Mutating a minibinder against an N-acetyltransferase

The target is 2,3,4,5-tetrahydropyridine-2,6-dicarboxylate N-acetyltransferase.

Target sequence: MENKKDSIVICPGARVLGNVEFGSDVSIWFNAVVRGDIESITIGNNSNVQDNCVIHCSNDFPVVIKDNVSIGHGAIIHGCTLEDNVLIGMNATVLNGAHISKNSIVGAGAVVSEGKEFPEGSLILGVPAKVVKQLSQEQIKHIQENADNYRELAKQYVEE

Starting minibinder: SDEELRENVKAFKDVLVAKKMSLEEFKKRFGFEDMTAEDVVQKYLINGEDNPPLLKFLIYGPNQ

Folding the sequences together gives this model.
Amino acid sequence: MENKKDSIVICPGARVLGNVEFGSDVSIWFNAVVRGDIESITIGNNSNVQDNCVIHCSNDFPVVIKDNVSIGHGAIIHGCTLEDNVLIGMNATVLNGAHISKNSIVGAGAVVSEGKEFPEGSLILGVPAKVVKQLSQEQIKHIQENADNYRELAKQYVEE
Amino acid sequence: SDEELRENVKAFKDVLVAKKMSLEEFKKRFGFEDMTAEDVVQKYLINGEDNPPLLKFLIYGPNQ
């Protein structure tokens, strides 16, 4: 019996409700809540939603998560867009209408205010969050590697 | 600039607050005892020098 390598992994305690669309190799980790009951939630290929995250939307603010996105433990992703190859640090909060451009990192505990947008390749820190530097190519590569590592880790939780 | 430095130092200190880590504890853990917070921010955020352990610290929770 082959392992279901390309299946969506939903770990124990996670809740996925409503209009949620998944790409390939998506993992939803322990006790995360993904609730697409007001607007849609889209989670692209090779993206991971780690332990205790909350993904939710508001009227007129769907959640769009693109490919190779890692959402760190306890993050709140609410009504916003995360482009390709984005890393959201632990306990960060990204609010309605915010747009995190591709190849960017939001630091641990940051709060991204409603409607904020940032250049591609940004390191974004603080409360309220701001760009503190442009990421190097090696740092951007780290984002991809983290997403790939989570895809591999998730395989141990695939049910037969 | 002086304003850029002050803003980036604040953003950096916000990470320390989120992690409940004092500046002195941070310096000791990362080997920056000879540097001010301004020195760290100037070198690794403003000047953009790579420091992989620092980057991981800015993203992930404390290793306790």
């Amino acid at each position: 019996m082959e392992n279901k390598k390309d299946s969506i992994v939903i770990c124990p305690g996670a809740r996925v409700l409503g209009n949620v669309e998944f790409g390939s190799d998506v993992s939803i980790w322990f006790n995360a809540v993904v609730r697409g009951d007001i607007e849609s939630i889209t989670i692209g290929n090779n993206s991971n939603v780690q332990d205790n995250c909350v993904i939710h939307c508001s009227n007129d603010f769907p959640v769009v998560i693109k490919d190779n996105v890692s959402i760190g433990h306890g993050a709140i992703i609410h009504g916003c867009t995360l482009e390709d190859n984005v890393l959201i640090g632990m306990n960060a909060t990204v609010l309605n209408g915010a747009h995190i451009s591709k190849n960017s990192i939001v630091g641990a505990g940051a709060v991204v205010s409603e409607g904020k947008e940032f250049p591609e390749g940004s390191l974004i820190l603080g409360v309220p969050a701001k760009v503190v530097k442009q990421l190097s190519q090696e740092q951007i590569k780290h984002i991809q590697e983290n997403a790939d590592n989570y895809r591999e880790l998730a395989k141990q939780y695939v049910e037969e | 600039s002086d304003e850029e430095l002050r803003e980036n130092v604040k953003a950096f200190k916000d990470v320390l607050v989120a992690k409940k880590m004092s500046l002195e504890e941070f310096k000791k853990r990362f080997g920056f005892e000879d540097m001010t917070a301004e020195d760290v921010v100037q070198k690794y955020l403003i000047n953009g020098e790579d420091n992989p352990p620092l980057l991981k610290f800015l993203i992930y929770g404390p290793n306790q």

All structures and effects described here are predicted by computer, not measured.

Round 1. N8Q/K19Q/L45I ranks far worse than the starting design, which remains the parent sequence. In the parent, Asn8 on helix 1 and Leu45 on helix 3 both rest against the target's Val132, while Lys19 only grazes target Ala108. The mutant cannot be placed on the target with confidence. A longer amide or a shifted branch point might disturb the fit around Val132, but the three effects cannot be separated.

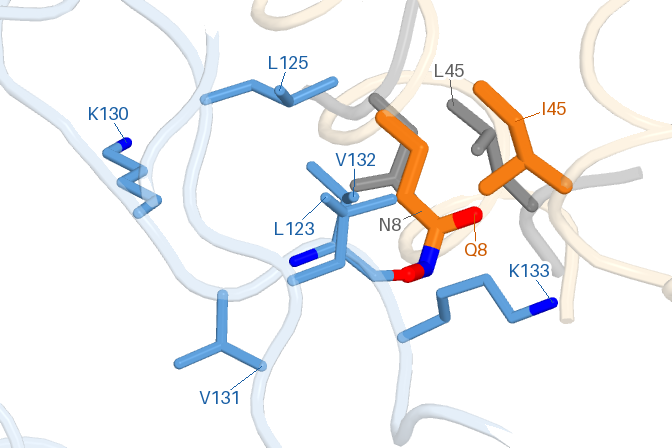
L45I and N8Q near target Leu125, Lys130 and Val132, with old side chains in gray, new ones in orange and target residues in blue. Throughout, dashed lines are the polar contacts of just the one model drawn; the text goes by what most predictions agree on, which may be fewer bonds.

Round 2. D14H is predicted to weaken binding greatly. The binder's Asp14, on helix 1, lies against Gly126 in a target loop and hydrogen bonds to the backbone of neighbouring Val127. With histidine, no reliable binding mode emerges. A small carboxylate is well suited to accepting a backbone hydrogen bond, and the bulkier ring probably cannot reproduce that geometry.

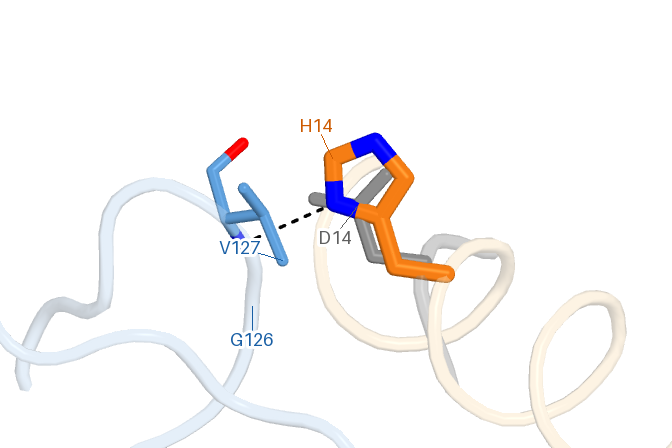
D14H beside target Gly126 and Val127.

Round 3. With A11V/G48N/K56L, the modelled interaction gets much weaker. Binder Ala11, on helix 1, nestles against target Leu125 and Lys130, whereas Gly48 in a loop and Lys56 on helix 4 only brush target Lys133 and His142, respectively. Valine may be too large for the alanine's space, though the mutant's placement is uncertain and the other mutations could contribute.

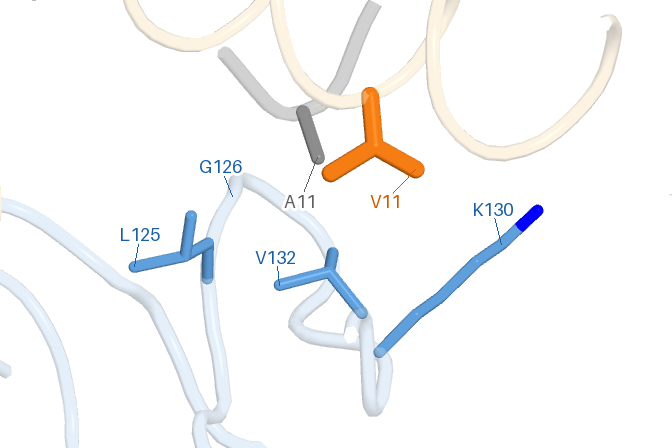
A11V with target Leu125, Gly126, Lys130 and Val132.

Round 4. I59M ranks worse. On binder helix 4, Ile59 fits against the target's strand residues Leu87 and Ile105, and its backbone hydrogen bonds to that of target Met90. The methionine variant has no dependable docked position. Both side chains are hydrophobic, so this patch seems to prefer isoleucine's compact, branched shape to a long, flexible one.

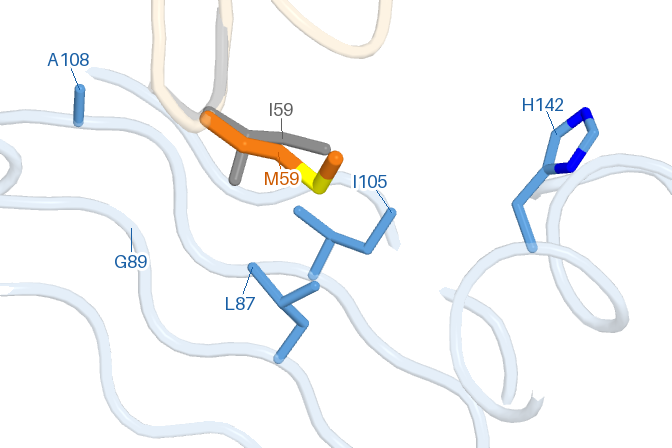
I59M near target Leu87, Gly89 and Ile105.

Round 5. Y60L is predicted to be neutral and is not kept. Binder Tyr60, on helix 4, leans on target Met90 and hydrogen bonds to His142 and Asn146 in a target helix. Leucine gives up those bonds and only skims target Met90 and Ala108, but binder Leu55 gains contact with target Leu123. That extra packing may offset the loss.

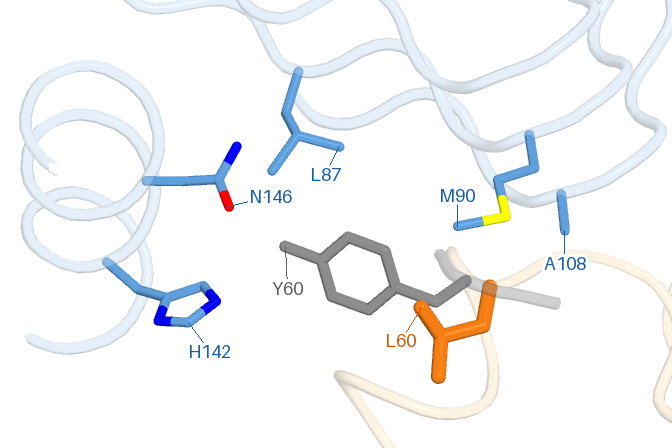
Y60L among target Met90, Ala108, His142 and Asn146.

Round 6. N8W/D50H/L55F is predicted to be strongly deleterious. The parent's Leu55, on helix 4, sits against target Ile105 and Gln139, its Asn8 meets target Val132, and its loop residue Asp50 lightly touches target Glu138 and Gln139. All three become larger rings, and the complex is no longer predicted with confidence. Crowding is plausible, but cannot be pinned on one site.

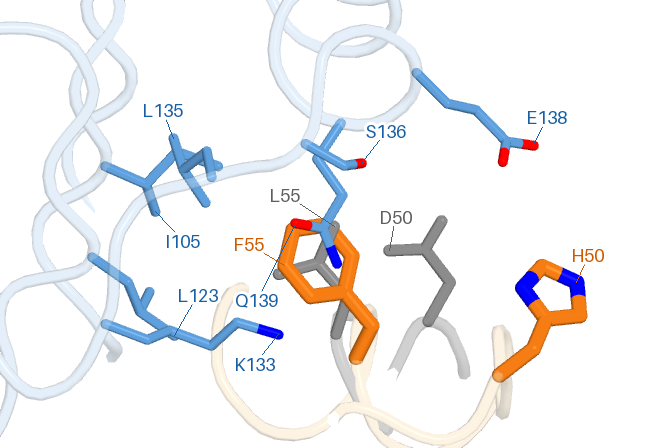
L55F and D50H near target Ile105, Glu138 and Gln139.

Round 7. N8S/L45Y/D50I ranks far below the parent sequence. Binder positions 8 and 45 both face target Val132, and here one shrinks while the other gains a ring and a hydroxyl. Position 50 loses its charge. Burying an unpaired hydroxyl can be costly, but without a trustworthy model of the new contacts the cause stays open.

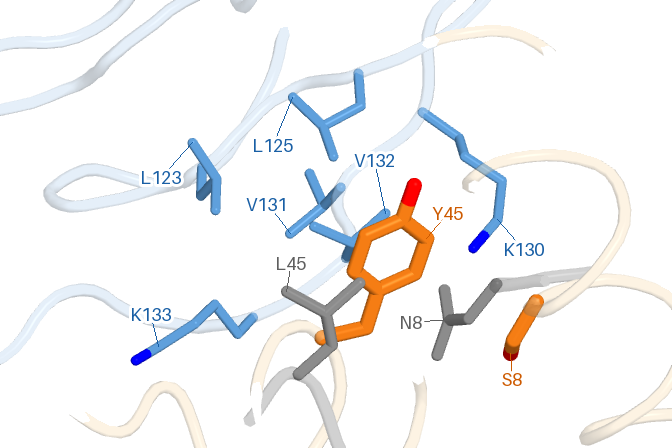
L45Y and N8S, laid onto the parent's pose, near target Leu125, Lys130 and Val132.

Round 8. E7G/N8Y/K19R is predicted to weaken binding sharply. On the parent's helix 1, Glu7 meets target Lys130, Asn8 meets target Val132 and Lys19 just reaches target Ala108. Where the mutant sits is unclear. Glycine removes a side chain and tends to destabilize helices, which could explain part of the drop.

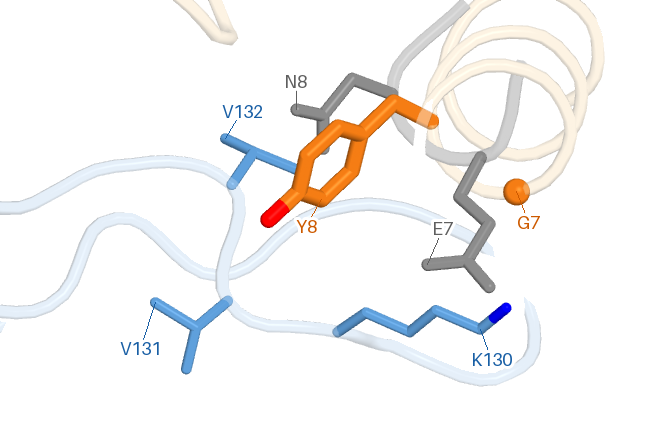
N8Y and E7G beside target Lys130, Val131 and Val132.

Round 9. E7D/N8L/D14E ranks far worse. It shortens the binder's acid beside target Lys130, puts leucine beside target Val132 and lengthens the acid that bonds to target Val127. No convincing complex results. Since the charges are unchanged, side-chain reach may matter here, although the leucine could also be responsible.

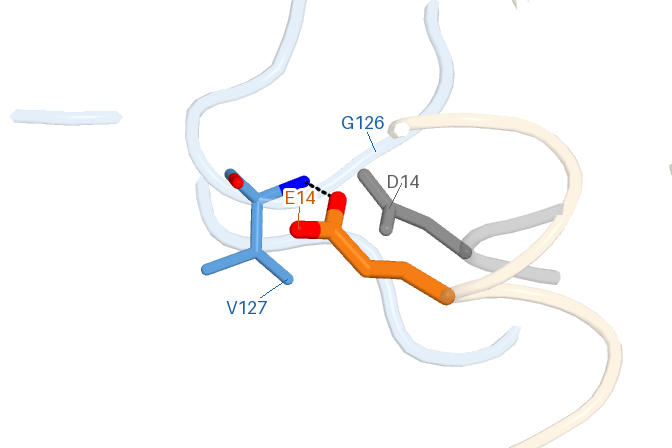
D14E next to target Gly126 and Val127.

Round 10. L45F makes the modelled interaction much stronger and joins the parent sequence. Where binder Leu45 rested on target Val132, Phe45 spans both Val132 and Leu125. Binder Asp50 also gains a salt bridge to target Lys133. The broad, nonpolar ring probably covers this hydrophobic strand surface more completely. The similar tyrosine in round 7 carried a hydroxyl and came with two other mutations, including the loss of Asp50.

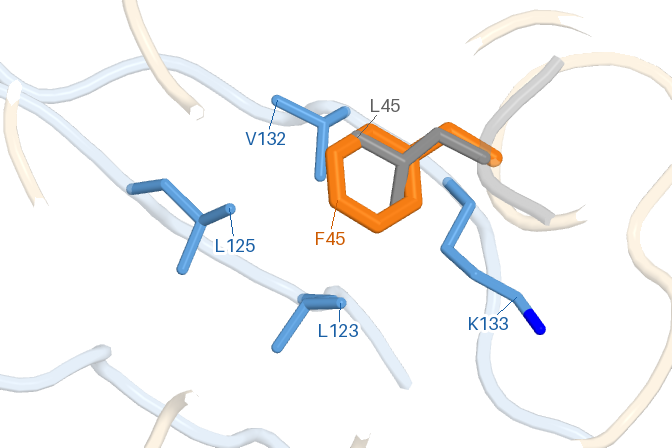
L45F with target Leu123, Leu125, Val132 and Lys133.

Round 11. F45V/D50H/Y60Q ranks far worse than the new parent. Binder Val45 loses target Leu125 and Val132 and scarcely reaches Lys133. Binder His50 lies against target Glu138 and Gln139, giving up the salt bridge to Lys133 and a hydrogen bond to Ser136. Binder Gln60 contacts target Met90 but lacks the bonds to His142 and Asn146. The binder's Leu58 and Ile59 also slip off target Leu125 and Ile105, respectively, suggesting a general loosening.

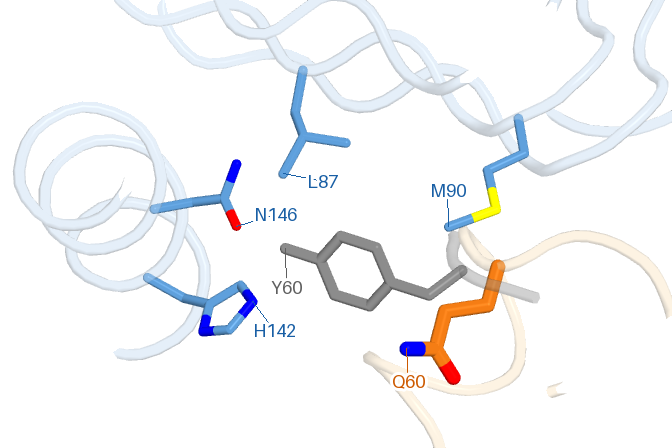
Y60Q near target Leu87, Met90, His142 and Asn146.

Round 12. D39E is predicted to be deleterious. Neither aspartate nor glutamate at this position on binder helix 3 makes consistent contact with the target, so the contacts do not explain the result.

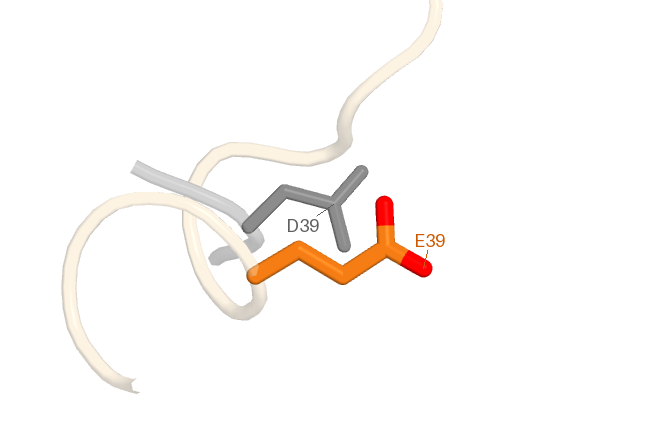
D39E, with no target residue close enough to be drawn.

Round 13. With N8V, the modelled interaction gets weaker. In the current parent, Asn8 hydrogen bonds to target Lys130 as well as touching Val132. Valine keeps the Val132 contact, but its side chain cannot hydrogen bond, and binder Phe45 loses its own contact with Val132. Either loss might account for the decline.

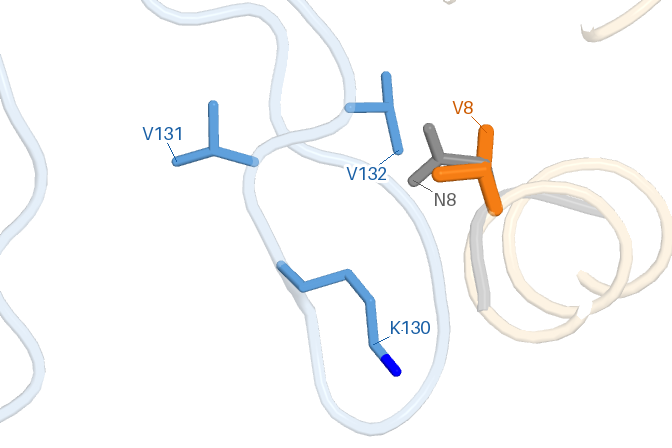
N8V beside target Lys130, Val131 and Val132.

Round 14. S1G/N8V/K19V ranks better, and all three mutations are carried forward. Binder Val8 again keeps target Val132 and loses the bond to Lys130. Binder position 1 has no lasting target contact before or after, and Val19, like the lysine, only grazes target Ala108. Because N8V alone ranked worse, the gain presumably involves S1G, K19V or the combination, but the contacts do not show how.

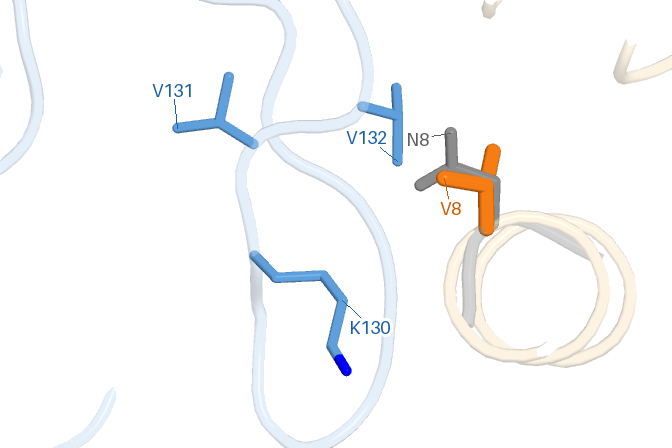
N8V with target Lys130, Val131 and Val132.

Round 15. E7P/K56L/I59L is predicted to be highly deleterious. In the updated parent, Glu7 forms a salt bridge with target Lys130, Lys56 lies along target His142 and Ile59 covers target Leu87 and Ile105. The mutant cannot be docked reliably. Proline removes the charge and may distort helix 1, while either leucine could alter the fit of helix 4.

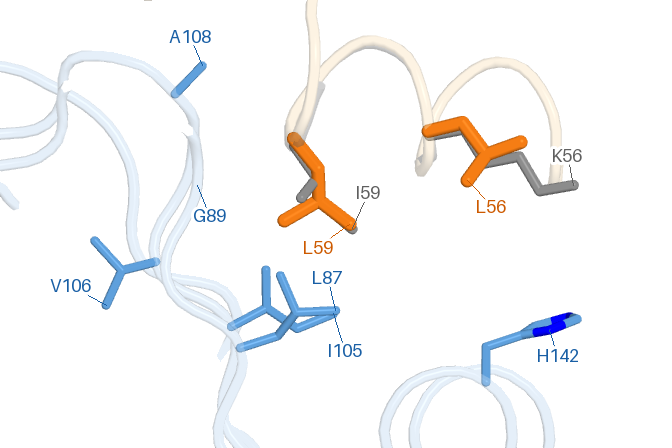
I59L and K56L near target Leu87, Ile105 and His142.

Round 16. E7Y/I59R/Y60F ranks far worse. The binder loses the acid that pairs with target Lys130 and the hydroxyl suited to bonding with target His142 and Asn146, and it gains a charge facing hydrophobic target Leu87 and Ile105. The resulting arrangement is uncertain. Arginine is a reasonable suspect, as even methionine ranked worse there, but it is not tested alone.

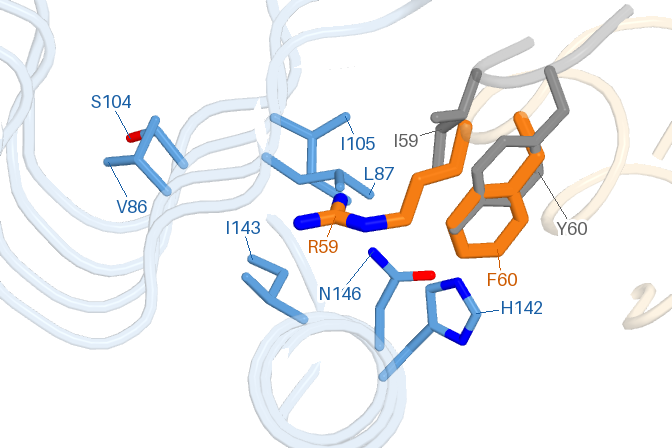
I59R and Y60F, laid onto the parent's pose, near target Leu87, Ile105, His142 and Asn146.

Round 17. Predicted binding weakens greatly with D14K/D50E/L58A. The mutations reverse the binder's charge beside target Gly126 and Val127, lengthen its acid at target Lys133 and Ser136, and trim its Leu58 on helix 4. That leucine contacts target Leu125 and shares a backbone hydrogen bond with target Ala108. Any of these changes could explain why no clear binding mode remains.

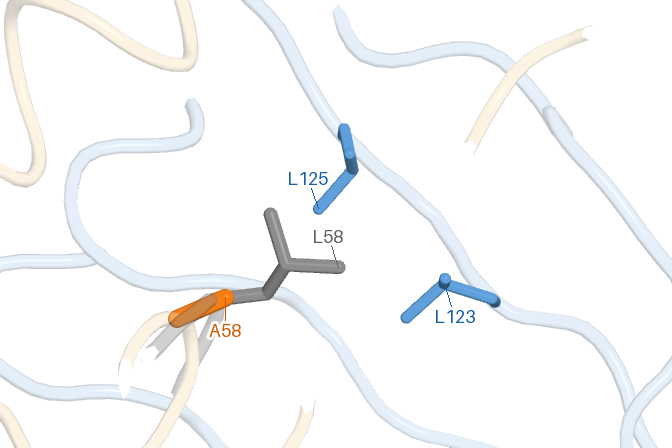
L58A beside target Leu123 and Leu125.

Round 18. E7V/Y44F/L58A ranks far worse, leaving the parent sequence unchanged. Binder Val7 cannot form the salt bridge to target Lys130, and Ala58 offers little surface to target Leu125. Binder Tyr44, on helix 3, makes only glancing contact with target Lys133, so the other two mutations seem likelier causes, although the mutant's contacts are too uncertain to tell.

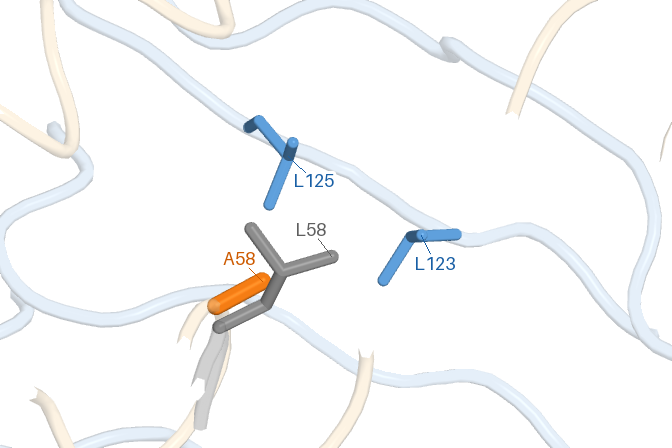
L58A with target Leu123 and Leu125.

The best design overall comes from round 14, carries S1G/N8V/K19V/L45F and ranks far better than the start, with a confidently predicted interface.

Final sequence: GDEELREVVKAFKDVLVAVKMSLEEFKKRFGFEDMTAEDVVQKYFINGEDNPPLLKFLIYGPNQ

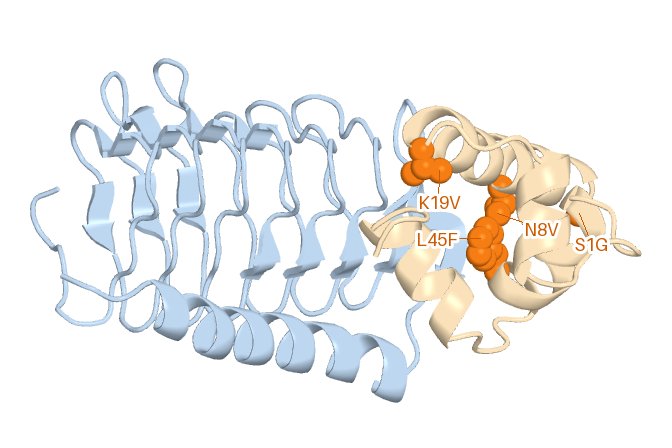
The final complex, with the target in pale blue, the binder in pale orange and side chains that differ from the start as orange spheres.

The predictions favor a binder that covers the target's hydrophobic strand residues with closely fitting nonpolar side chains. Binder Ala11, Val15, Phe45 and Leu58 gather around target Leu125, and phenylalanine at 45 is the one mutation that is beneficial when tested alone. Binder Val8 meets target Val132, though it is favored only alongside S1G/K19V. Binder Leu55 and Ile59 cover target Ile105, with Ile59 also reaching target Leu87.

Around this core, the favored design has three acids: Glu7 for target Lys130, Asp14 for the backbone of target Val127, and Asp50 for target Lys133 and Ser136. Binder Tyr60 bonds to target His142 and Asn146, although leucine does about as well in the starting design.

The single mutations argue against histidine at binder position 14, methionine at 59 and glutamate at 39. Less directly, the combined mutations suggest avoiding extra bulk at 11 and 55, smaller side chains at 45 and 58, a charge at 59, helix breakers at 7, and changes to the charge or length of the three acids.